# Design review: a two-helix minibinder on the C-terminal domain of a type III secretion ATPase

The binder covers a helical face of the target, the EscN ATPase C-terminal domain-containing protein from Spirochaetota. That face has an oily groove running between helices, with charged residues along one edge and a small polar and aromatic patch at one end. EscN-type ATPases help power type III secretion, the system some bacteria use to export proteins. The complexes discussed here are predicted structures, and every outcome is computed from their interfaces rather than measured, so whether any of these designs really binds is unknown.

Target sequence: MTGPVTQKAMGILRRLVATYEESEDMINIGAYVKGSNPAIDEAISKRQAIEEFLIQAVEEQSTTVETLRRLGEIAGLSIPSAEIGAYDHGSMAVVLGAGLTSP

Starting binder, 63 residues: PLSPEEAEKLAAKLVKILKKKVKKILKEEEKKGKKNTKEKKERIKERIKKLASILVPIFAAVA

Structure prediction before any mutation:
Amino acid sequence: MTGPVTQKAMGILRRLVATYEESEDMINIGAYVKGSNPAIDEAISKRQAIEEFLIQAVEEQSTTVETLRRLGEIAGLSIPSAEIGAYDHGSMAVVLGAGLTSP
Amino acid sequence: PLSPEEAEKLAAKLVKILKKKVKKILKEEEKKGKKNTKEKKERIKERIKKLASILVPIFAAVA
Repeated sequence: MTGPVTQKAMGILRRLVATYEESEDMINIGAYVKGSNPAIDEAISKRQAIEEFLIQAVEEQSTTVETLRRLGEIAGLSIPSAEIGAYDHGSMAVVLGAGLTSP
Repeated sequence: PLSPEEAEKLAAKLVKILKKKVKKILKEEEKKGKKNTKEKKERIKERIKKLASILVPIFAAVA
């Protein structure tokens, strides 16, 4: 039970991570020319923000709400409080239960 | 929209990115003469597990 802005943000984040991974070897050896692919340029730009978020989340032990908001900001979206509140009202517990029992 | 498998993969990829970054940071600190105790490393591992417990279900539930 995830709001539409949250779903869009997660999809954008997935694309950014996947694009970077597909290009990582080329980026690492310096073979990638900036400006050649807008998707790769964006993925490179956002990778630093993703890494910084993850480190800060570990150091600060971010809550689920803070984690969602920061991920949304990385994706360039402001997740509405109404969507975040749904995660707080036991929807997160139901969602976590479903995710924890399986991939 | 993300499938359940794609959502779970994303959470796992973020955890992997985090683990690689932590390893690099600790290695660079050791090159500068800082000592990273077993207690510090274990505390970091526990915090990574806690973050993973938040991320994996969040992304898996998007599906």

The binder is a helical hairpin. On its first helix, Leu10, Leu14, Ile17, Leu18 and Ile25 face the target's Val17, Leu54, Ile55 and Val58, while Lys13 and Lys21 form salt bridges with target Glu21 and Glu51. On its second helix, Leu51, Ile54, Ile58, Phe59 and Val62 run along target Ala57, Thr64, Thr67, Leu68 and Met10. Arg47 sits near the start of that contact, beside target Val58 and Gln61. Each step below is compared with the running best, which at first is the starting design.

1. The first step combines L18A + R47N. Leu18, on the first helix, fills space against target Leu54, Ile55 and Val58. Arg47, on the second, lies against target Val58 and Gln61, and its side chain hydrogen-bonds to the backbone of Glu59. Predicted binding is unchanged, and the running best stays as it was. Ala18 keeps only faint contact with Leu54 and Val58, while Asn47 hydrogen-bonds to the backbone of Val58 and still meets Gln61. Perhaps the polar contact kept by Asn47 helps offset the lost oily surface, but the pair cannot show this.

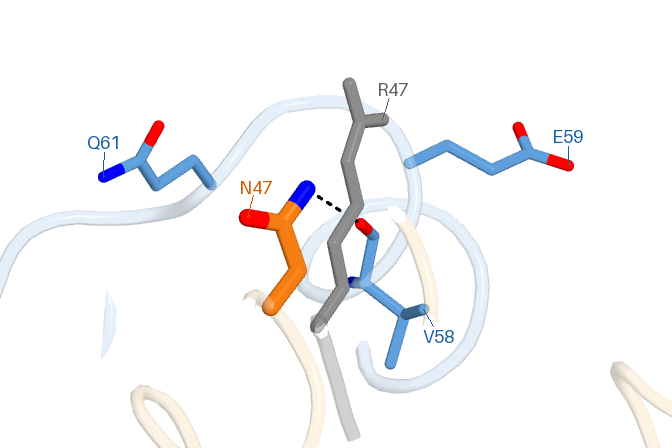
Close-up of R47N beside target Val58, Glu59 and Gln61, with the old side chain gray, the new one orange and the target's residues blue. Dashes in these pictures mark polar contacts in a single prediction; a bond that most other predictions lack is treated as absent in the text.

2. The next step is P57Y, a single substitution on the second helix. Pro57 only grazes target Val95. Predicted affinity increases, and P57Y is carried into the running best. Tyr57 now lies against target Thr64 and Tyr87, and its side chain hydrogen-bonds to the backbone of Tyr87. The likely reason is size: a large aromatic side chain covers target surface that the proline leaves almost untouched.

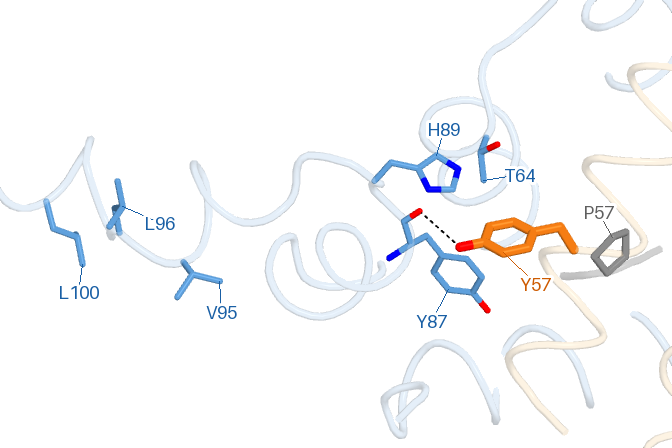
Close-up of P57Y, with target Thr64, Tyr87, His89, Val95, Leu96 and Leu100.

3. This step pairs A61L + V62A near the end of the second helix. Both old residues hydrogen-bond to target Thr2 through their own backbone. Ala61 also touches target Tyr87, and Val62 touches Thr2, Gln7 and Met10. Predicted binding is improved, and both substitutions join the running best. Leu61 reaches Thr2, Ala86 and Tyr87, while Ala62 makes only light contacts and Tyr57 loses its hydrogen bond to Tyr87. Leu61's larger oily surface may contribute, though the two changes are not separated here.

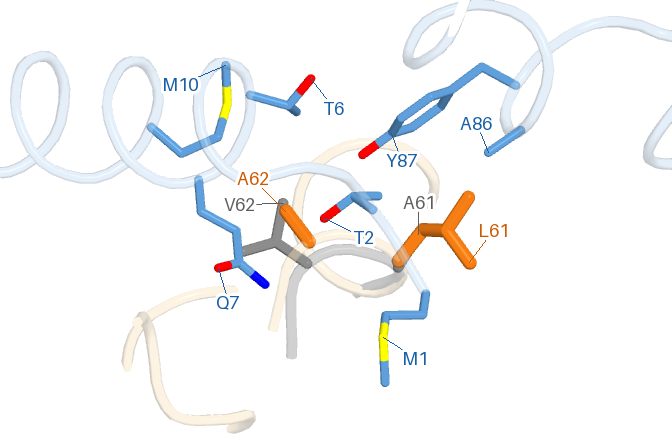
Close-up of A61L and V62A, with target Met1, Thr2, Thr6, Gln7, Met10, Ala86 and Tyr87.

4. Here three substitutions come together: L18A + R47N + Y57S. Leu18 covers target Leu54, Ile55 and Val58. Arg47 hydrogen-bonds to the backbone of Val58 and Glu59, and Tyr57 rests on Thr64 and Tyr87. Predicted binding is weaker than for the running best, which is kept. Ala18 now reaches only Leu54, Asn47 still bonds to the Val58 backbone, and Ser57 scarcely meets Tyr87. Loss of side-chain size at positions 18 and 57 is a plausible cause, but the trio does not say which matters more.

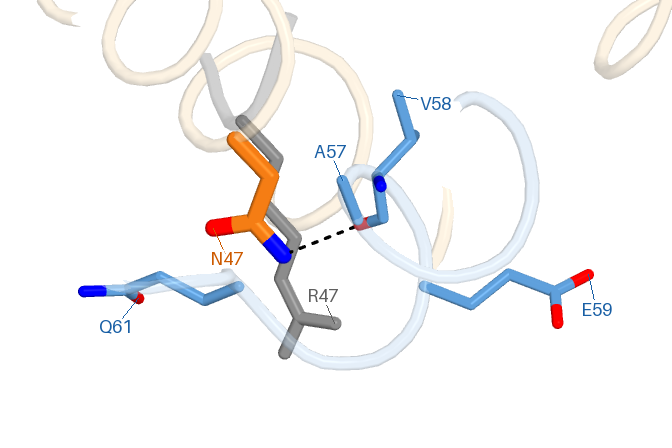
Close-up of R47N, with target Ala57, Val58, Glu59 and Gln61.

5. This step is P1S, at the very start of the binder's leading loop. Pro1 has no steady contact with the target. Predicted affinity is higher, and P1S is carried forward. Ser1 has no steady contact either, so the interface offers no explanation for the gain.

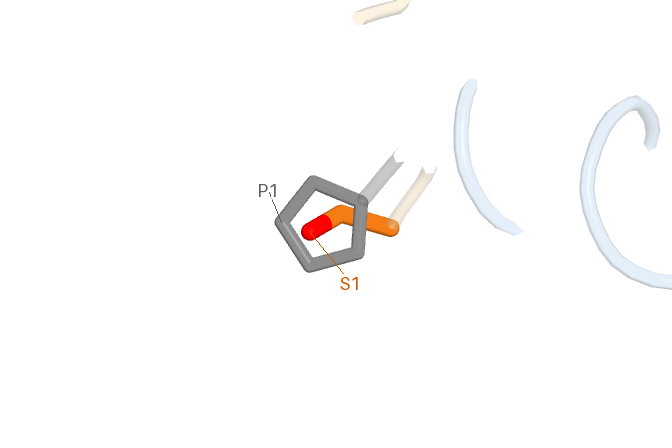
Close-up of P1S, where no target residue is close enough to be drawn.

6. The substitutions in this step are L2M + L18A + Y57R. Leu2, in the leading loop, sits on target Met10 and Arg14. Leu18 covers Leu54, Ile55 and Val58, and Tyr57 lies against Thr64 and Tyr87. Predicted affinity decreases, and none of the three is kept. Met2 holds the same two contacts as Leu2, Ala18 retains only Leu54, and Arg57 makes slight contact with Thr64 and Tyr87. Smaller oily coverage at position 18 may be part of the cost, with the share of each change unresolved.

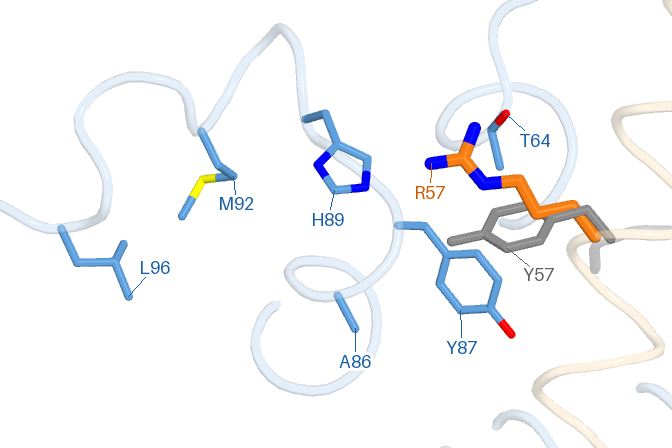
Close-up of Y57R, with target Thr64, Ala86, Tyr87, His89, Met92 and Leu96.

7. Next come K13R + L14D + R47Q. Lys13 forms a salt bridge with target Glu21 and touches Val17. Leu14 lightly meets Val17, Ile50 and Leu54, and Arg47 bonds to the backbone of Val58 and Glu59 and to Gln61. Predicted binding is much weaker, and the running best stands. The model no longer places the binder reliably, so there are no new contacts to interpret. A charged aspartate suits the oily surroundings of position 14 poorly, which may contribute, but no single change can be blamed.

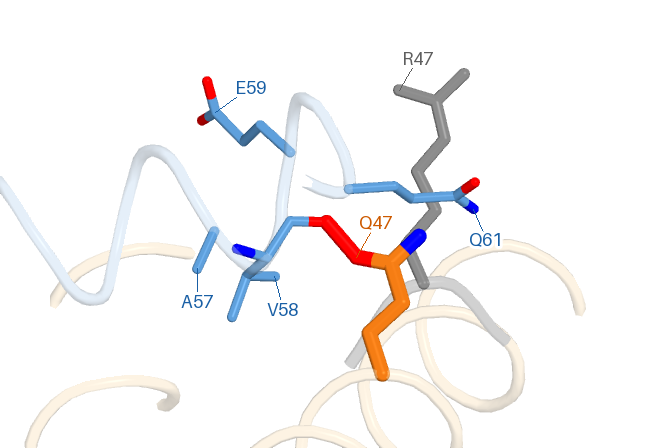
Close-up of R47Q, with target Ala57, Val58, Glu59 and Gln61.

8. L18A now appears alone. In the running best, Leu18 touches target Leu54, Ile55 and Val58. Predicted binding is reduced, and leucine stays. Ala18 keeps only Leu54, even though Ile48 picks up contact with Val58 and Tyr57 regains a hydrogen bond to the Tyr87 backbone. The smaller side chain probably leaves too much oily target surface uncovered. In the starting design, the same change alongside R47N made no difference, so its cost may depend on the rest of the binder.

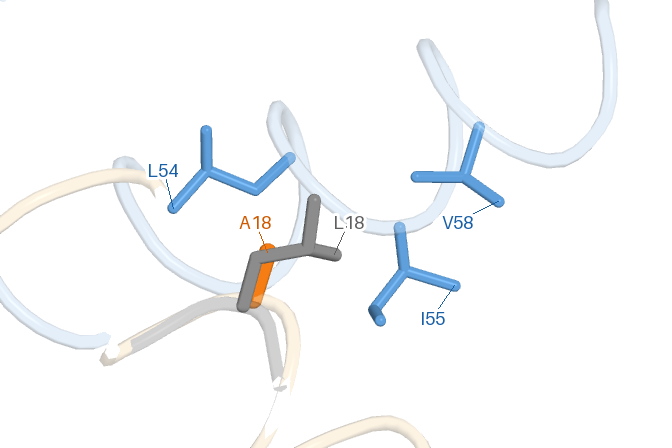
Close-up of L18A, with target Leu54, Ile55 and Val58.

9. This step joins I17S + I54L + I58F. Ile17 touches target Arg47 and Leu54, and Ile54 touches Thr64 and Thr67. Ile58 lies among Thr64, Thr67, Leu68, Leu71 and Tyr87, with a hydrogen bond from its backbone to Tyr87. Predicted affinity is far lower, and all three are dropped. The binder shifts on the target: Ser17 hydrogen-bonds to Glu51, Leu54 keeps only Thr67, and Phe58 meets Met10 and Leu68. A polar serine in place of an oily isoleucine may hurt, but the joint change and the shift hide each part.

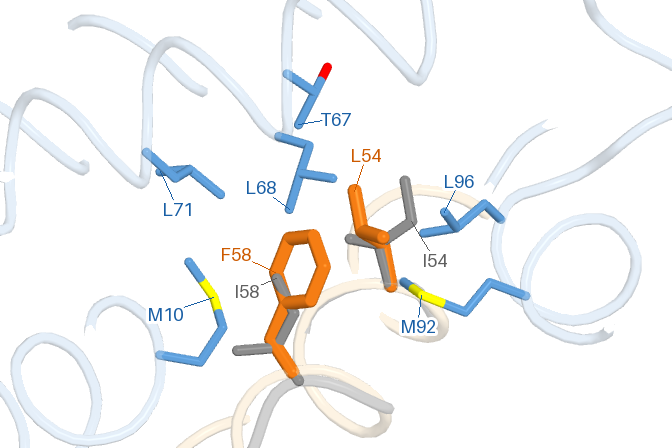
Close-up of I54L and I58F, the old binder laid onto the new pose, with target Met10, Thr67, Leu68, Leu71, Met92 and Leu96.

10. K20A + L55M + I58T are tried together. Lys20 lightly touches target Glu24, and Leu55 brushes Leu54, Thr67 and Leu71. Ile58 holds the same broad set of contacts as before. Predicted binding is greatly reduced, leaving the running best in place. Ala20 has no steady contact and Met55 settles on Leu54. Thr58 keeps its backbone bond to Tyr87 but touches only Leu68 and Tyr87. A smaller, more polar residue at position 58 is a likely contributor, though not an isolated one.

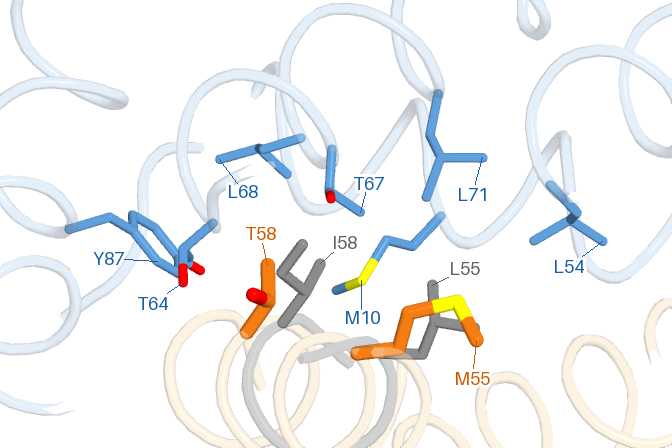
Close-up of L55M and I58T, with target Met10, Leu54, Thr64, Thr67, Leu68, Leu71 and Tyr87.

11. L51K is a single substitution in the middle of the second helix, where Leu51 sits on target Ala57. Predicted affinity falls sharply, and L51K is not kept. Lys51 still touches Ala57, but Ile54 and Tyr57 both lose contact with Thr64, and Arg47 loses its bond to the Glu59 backbone. The probable cause is a charged side chain placed where the neighboring target surface is oily.

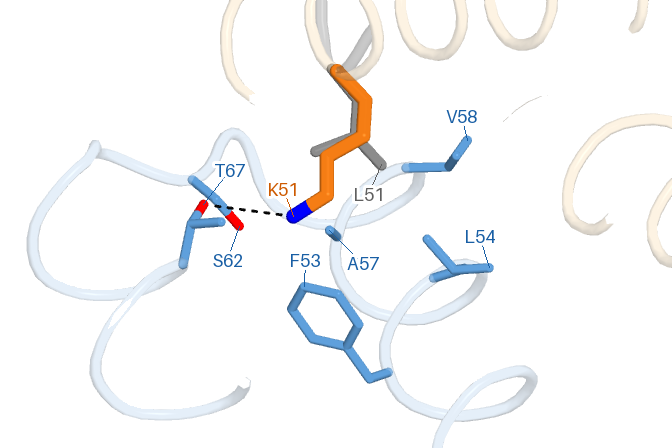
Close-up of L51K, with target Phe53, Leu54, Ala57, Val58, Ser62 and Thr67.

12. L61A reverses one earlier substitution by itself. In the running best, Leu61 rests on target Tyr87. Predicted binding is unchanged, and Leu61 remains. Ala61 still touches Tyr87 and regains a backbone hydrogen bond to Thr2. That bond may make up for the smaller side chain. In this background, at least, the leucine brings no clear advantage of its own.

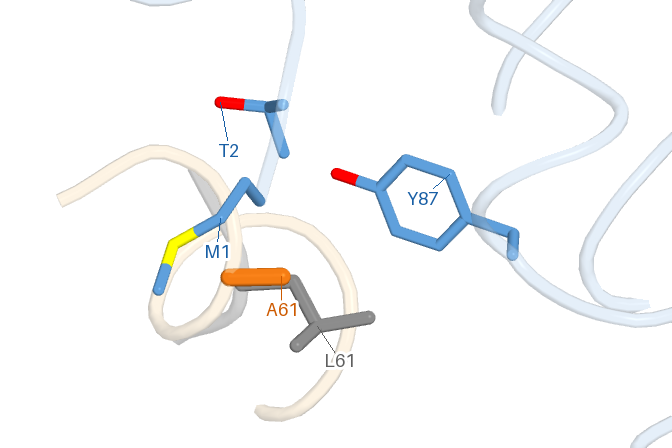
Close-up of L61A, with target Met1, Thr2 and Tyr87.

13. K16R falls on the first helix, where Lys16 has no steady contact with the target. Predicted affinity stays level, and lysine is retained. Arg16 just reaches target Glu21. Both side chains are positively charged, so little changes in character, which fits the flat result.

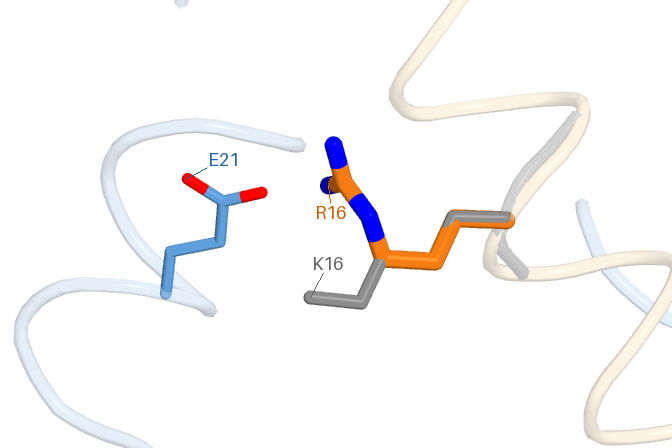
Close-up of K16R, with target Glu21.

14. S53R is a change on the second helix at a residue, Ser53, with no steady target contact. There is no real change in predicted binding, and serine stays. Arg53 makes no steady contact either, so a neutral outcome is unsurprising: this position seems to lie outside the working interface.

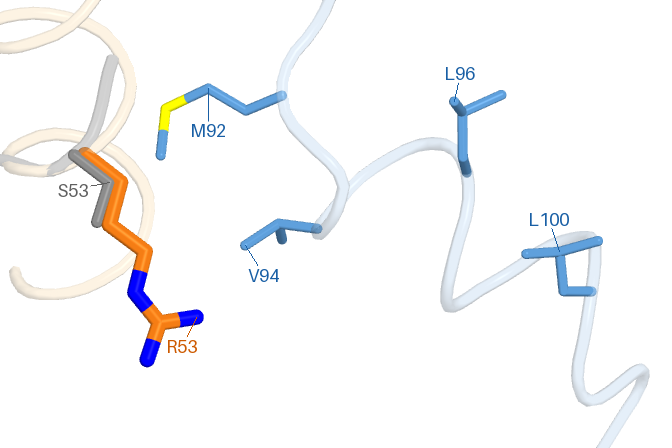
Close-up of S53R, with target Met92, Val94, Leu96 and Leu100.

15. L18M + L51A touches both helices at once. Leu18 covers target Leu54, Ile55 and Val58, and Leu51 sits on Ala57. Predicted binding is weaker, and neither substitution is kept. Met18 retains Leu54 and Val58 but loses Ile55, while Ala51 meets Ala57 and Val58. Several neighbors also gain contacts, yet these do not rescue the design. Reduced oily bulk at position 51 may matter, but the pair leaves this open.

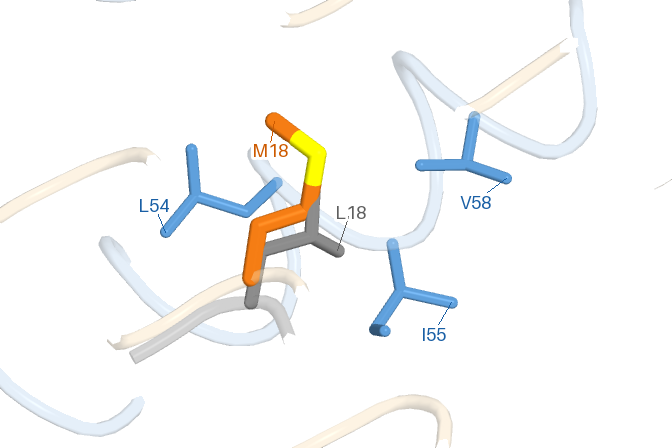
Close-up of L18M, with target Leu54, Ile55 and Val58.

16. K21E reverses a charge on the first helix. Lys21 forms a salt bridge with target Glu51 and also touches Ile55. Predicted affinity drops steeply, and lysine is retained. Glu21 sits close to Glu51, and the binder shifts on the target. Two negative charges facing each other, where opposite charges used to pair, are the likely reason.

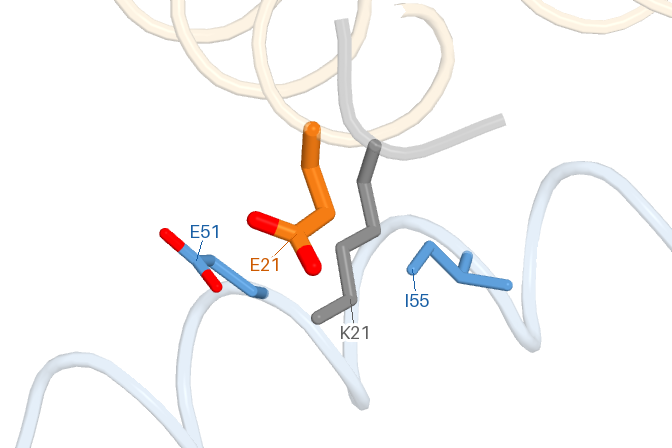
Close-up of K21E, with target Glu51 and Ile55.

17. This step brings I44L + R47N + F59M, all on the second helix. Ile44 has no steady contact. Arg47 bonds to the backbone of target Val58 and Glu59 and to Gln61, and Phe59 rests on Met10. Predicted binding is stronger, and all three enter the running best. Leu44 brushes Val58, Asn47 bonds to the Val58 backbone and still touches Gln61, and Met59 stays on Met10. Ile48 and Leu51 also gain contact with Val58. This extra oily contact may help, but the gain belongs to the trio as a whole.

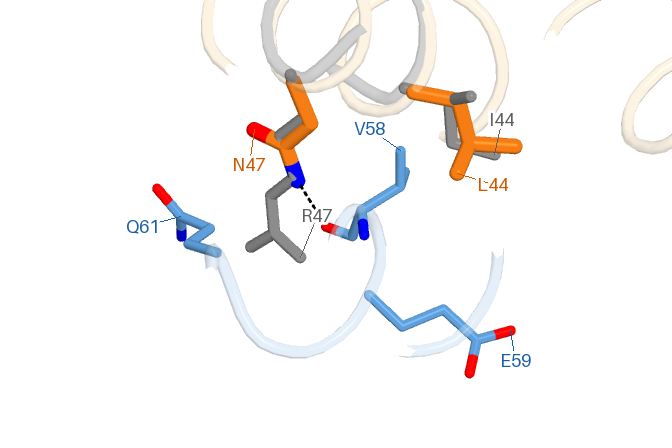
Close-up of I44L and R47N, with target Val58, Glu59 and Gln61.

The running best after this step is the best design overall. It carries P1S, I44L, R47N, P57Y, F59M, A61L and V62A, and its predicted affinity is far higher than that of the starting design, with a confidently modelled interface.

Final design: SLSPEEAEKLAAKLVKILKKKVKKILKEEEKKGKKNTKEKKERLKENIKKLASILVYIMALAA

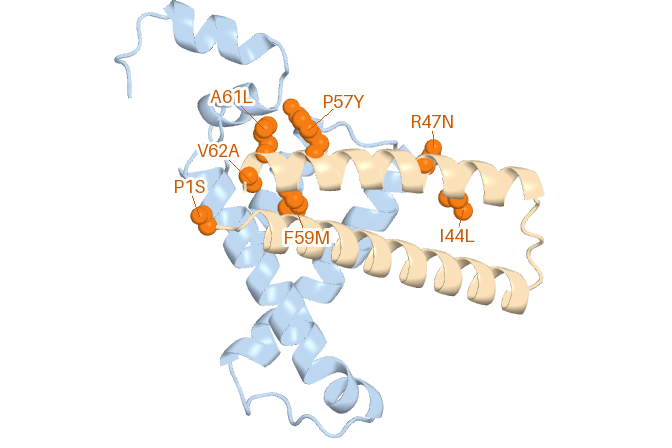
The whole final complex, target pale blue and binder pale orange, with the side chains that differ from the start shown as orange spheres.

**What this target wants from a binder**

The predictions favor an oily core flanked by well-matched charges. On the first helix, position 18 is best kept as a large oily residue against target Leu54 and Val58. Alanine there is costly on its own in the improved design, though it was tolerated in the starting design alongside R47N. On the second helix, position 51 should stay oily, since lysine alone is very damaging; alanine has been seen only beside L18M, in a weaker design. Ile17, Ile54 and Ile58 also line the oily surface. Their replacements did badly, but always in groups, so keeping them is prudent rather than proven.

Charge matters most clearly at position 21, where a positive side chain answers target Glu51 and a negative one is strongly disfavored. Lys13 and Glu6 make similar pairings with target Glu21 and Arg14. These are sensible to keep, although neither has been tested alone.

Position 57 favors tyrosine, which meets target Thr64 and Tyr87 and clearly outperforms proline. Serine and arginine appeared only in weaker combinations that also carried L18A, so their own cost is uncertain. At position 47, a polar side chain that can bond to the target's backbone near Val58 suits the site. Asparagine belongs to the best design, but its separate effect is unknown. Methionine at 59 and alanine at 62 likewise work in company, without individual proof.

Some positions leave room. Alanine and leucine perform alike at 61, as do lysine and arginine at 16, and serine and arginine at 53. P1S helps without touching the target, a reminder that contacts do not explain every predicted gain. The main things to avoid are a charge in the oily core, a negative charge facing Glu51, and trimming the large side chains that cover the groove.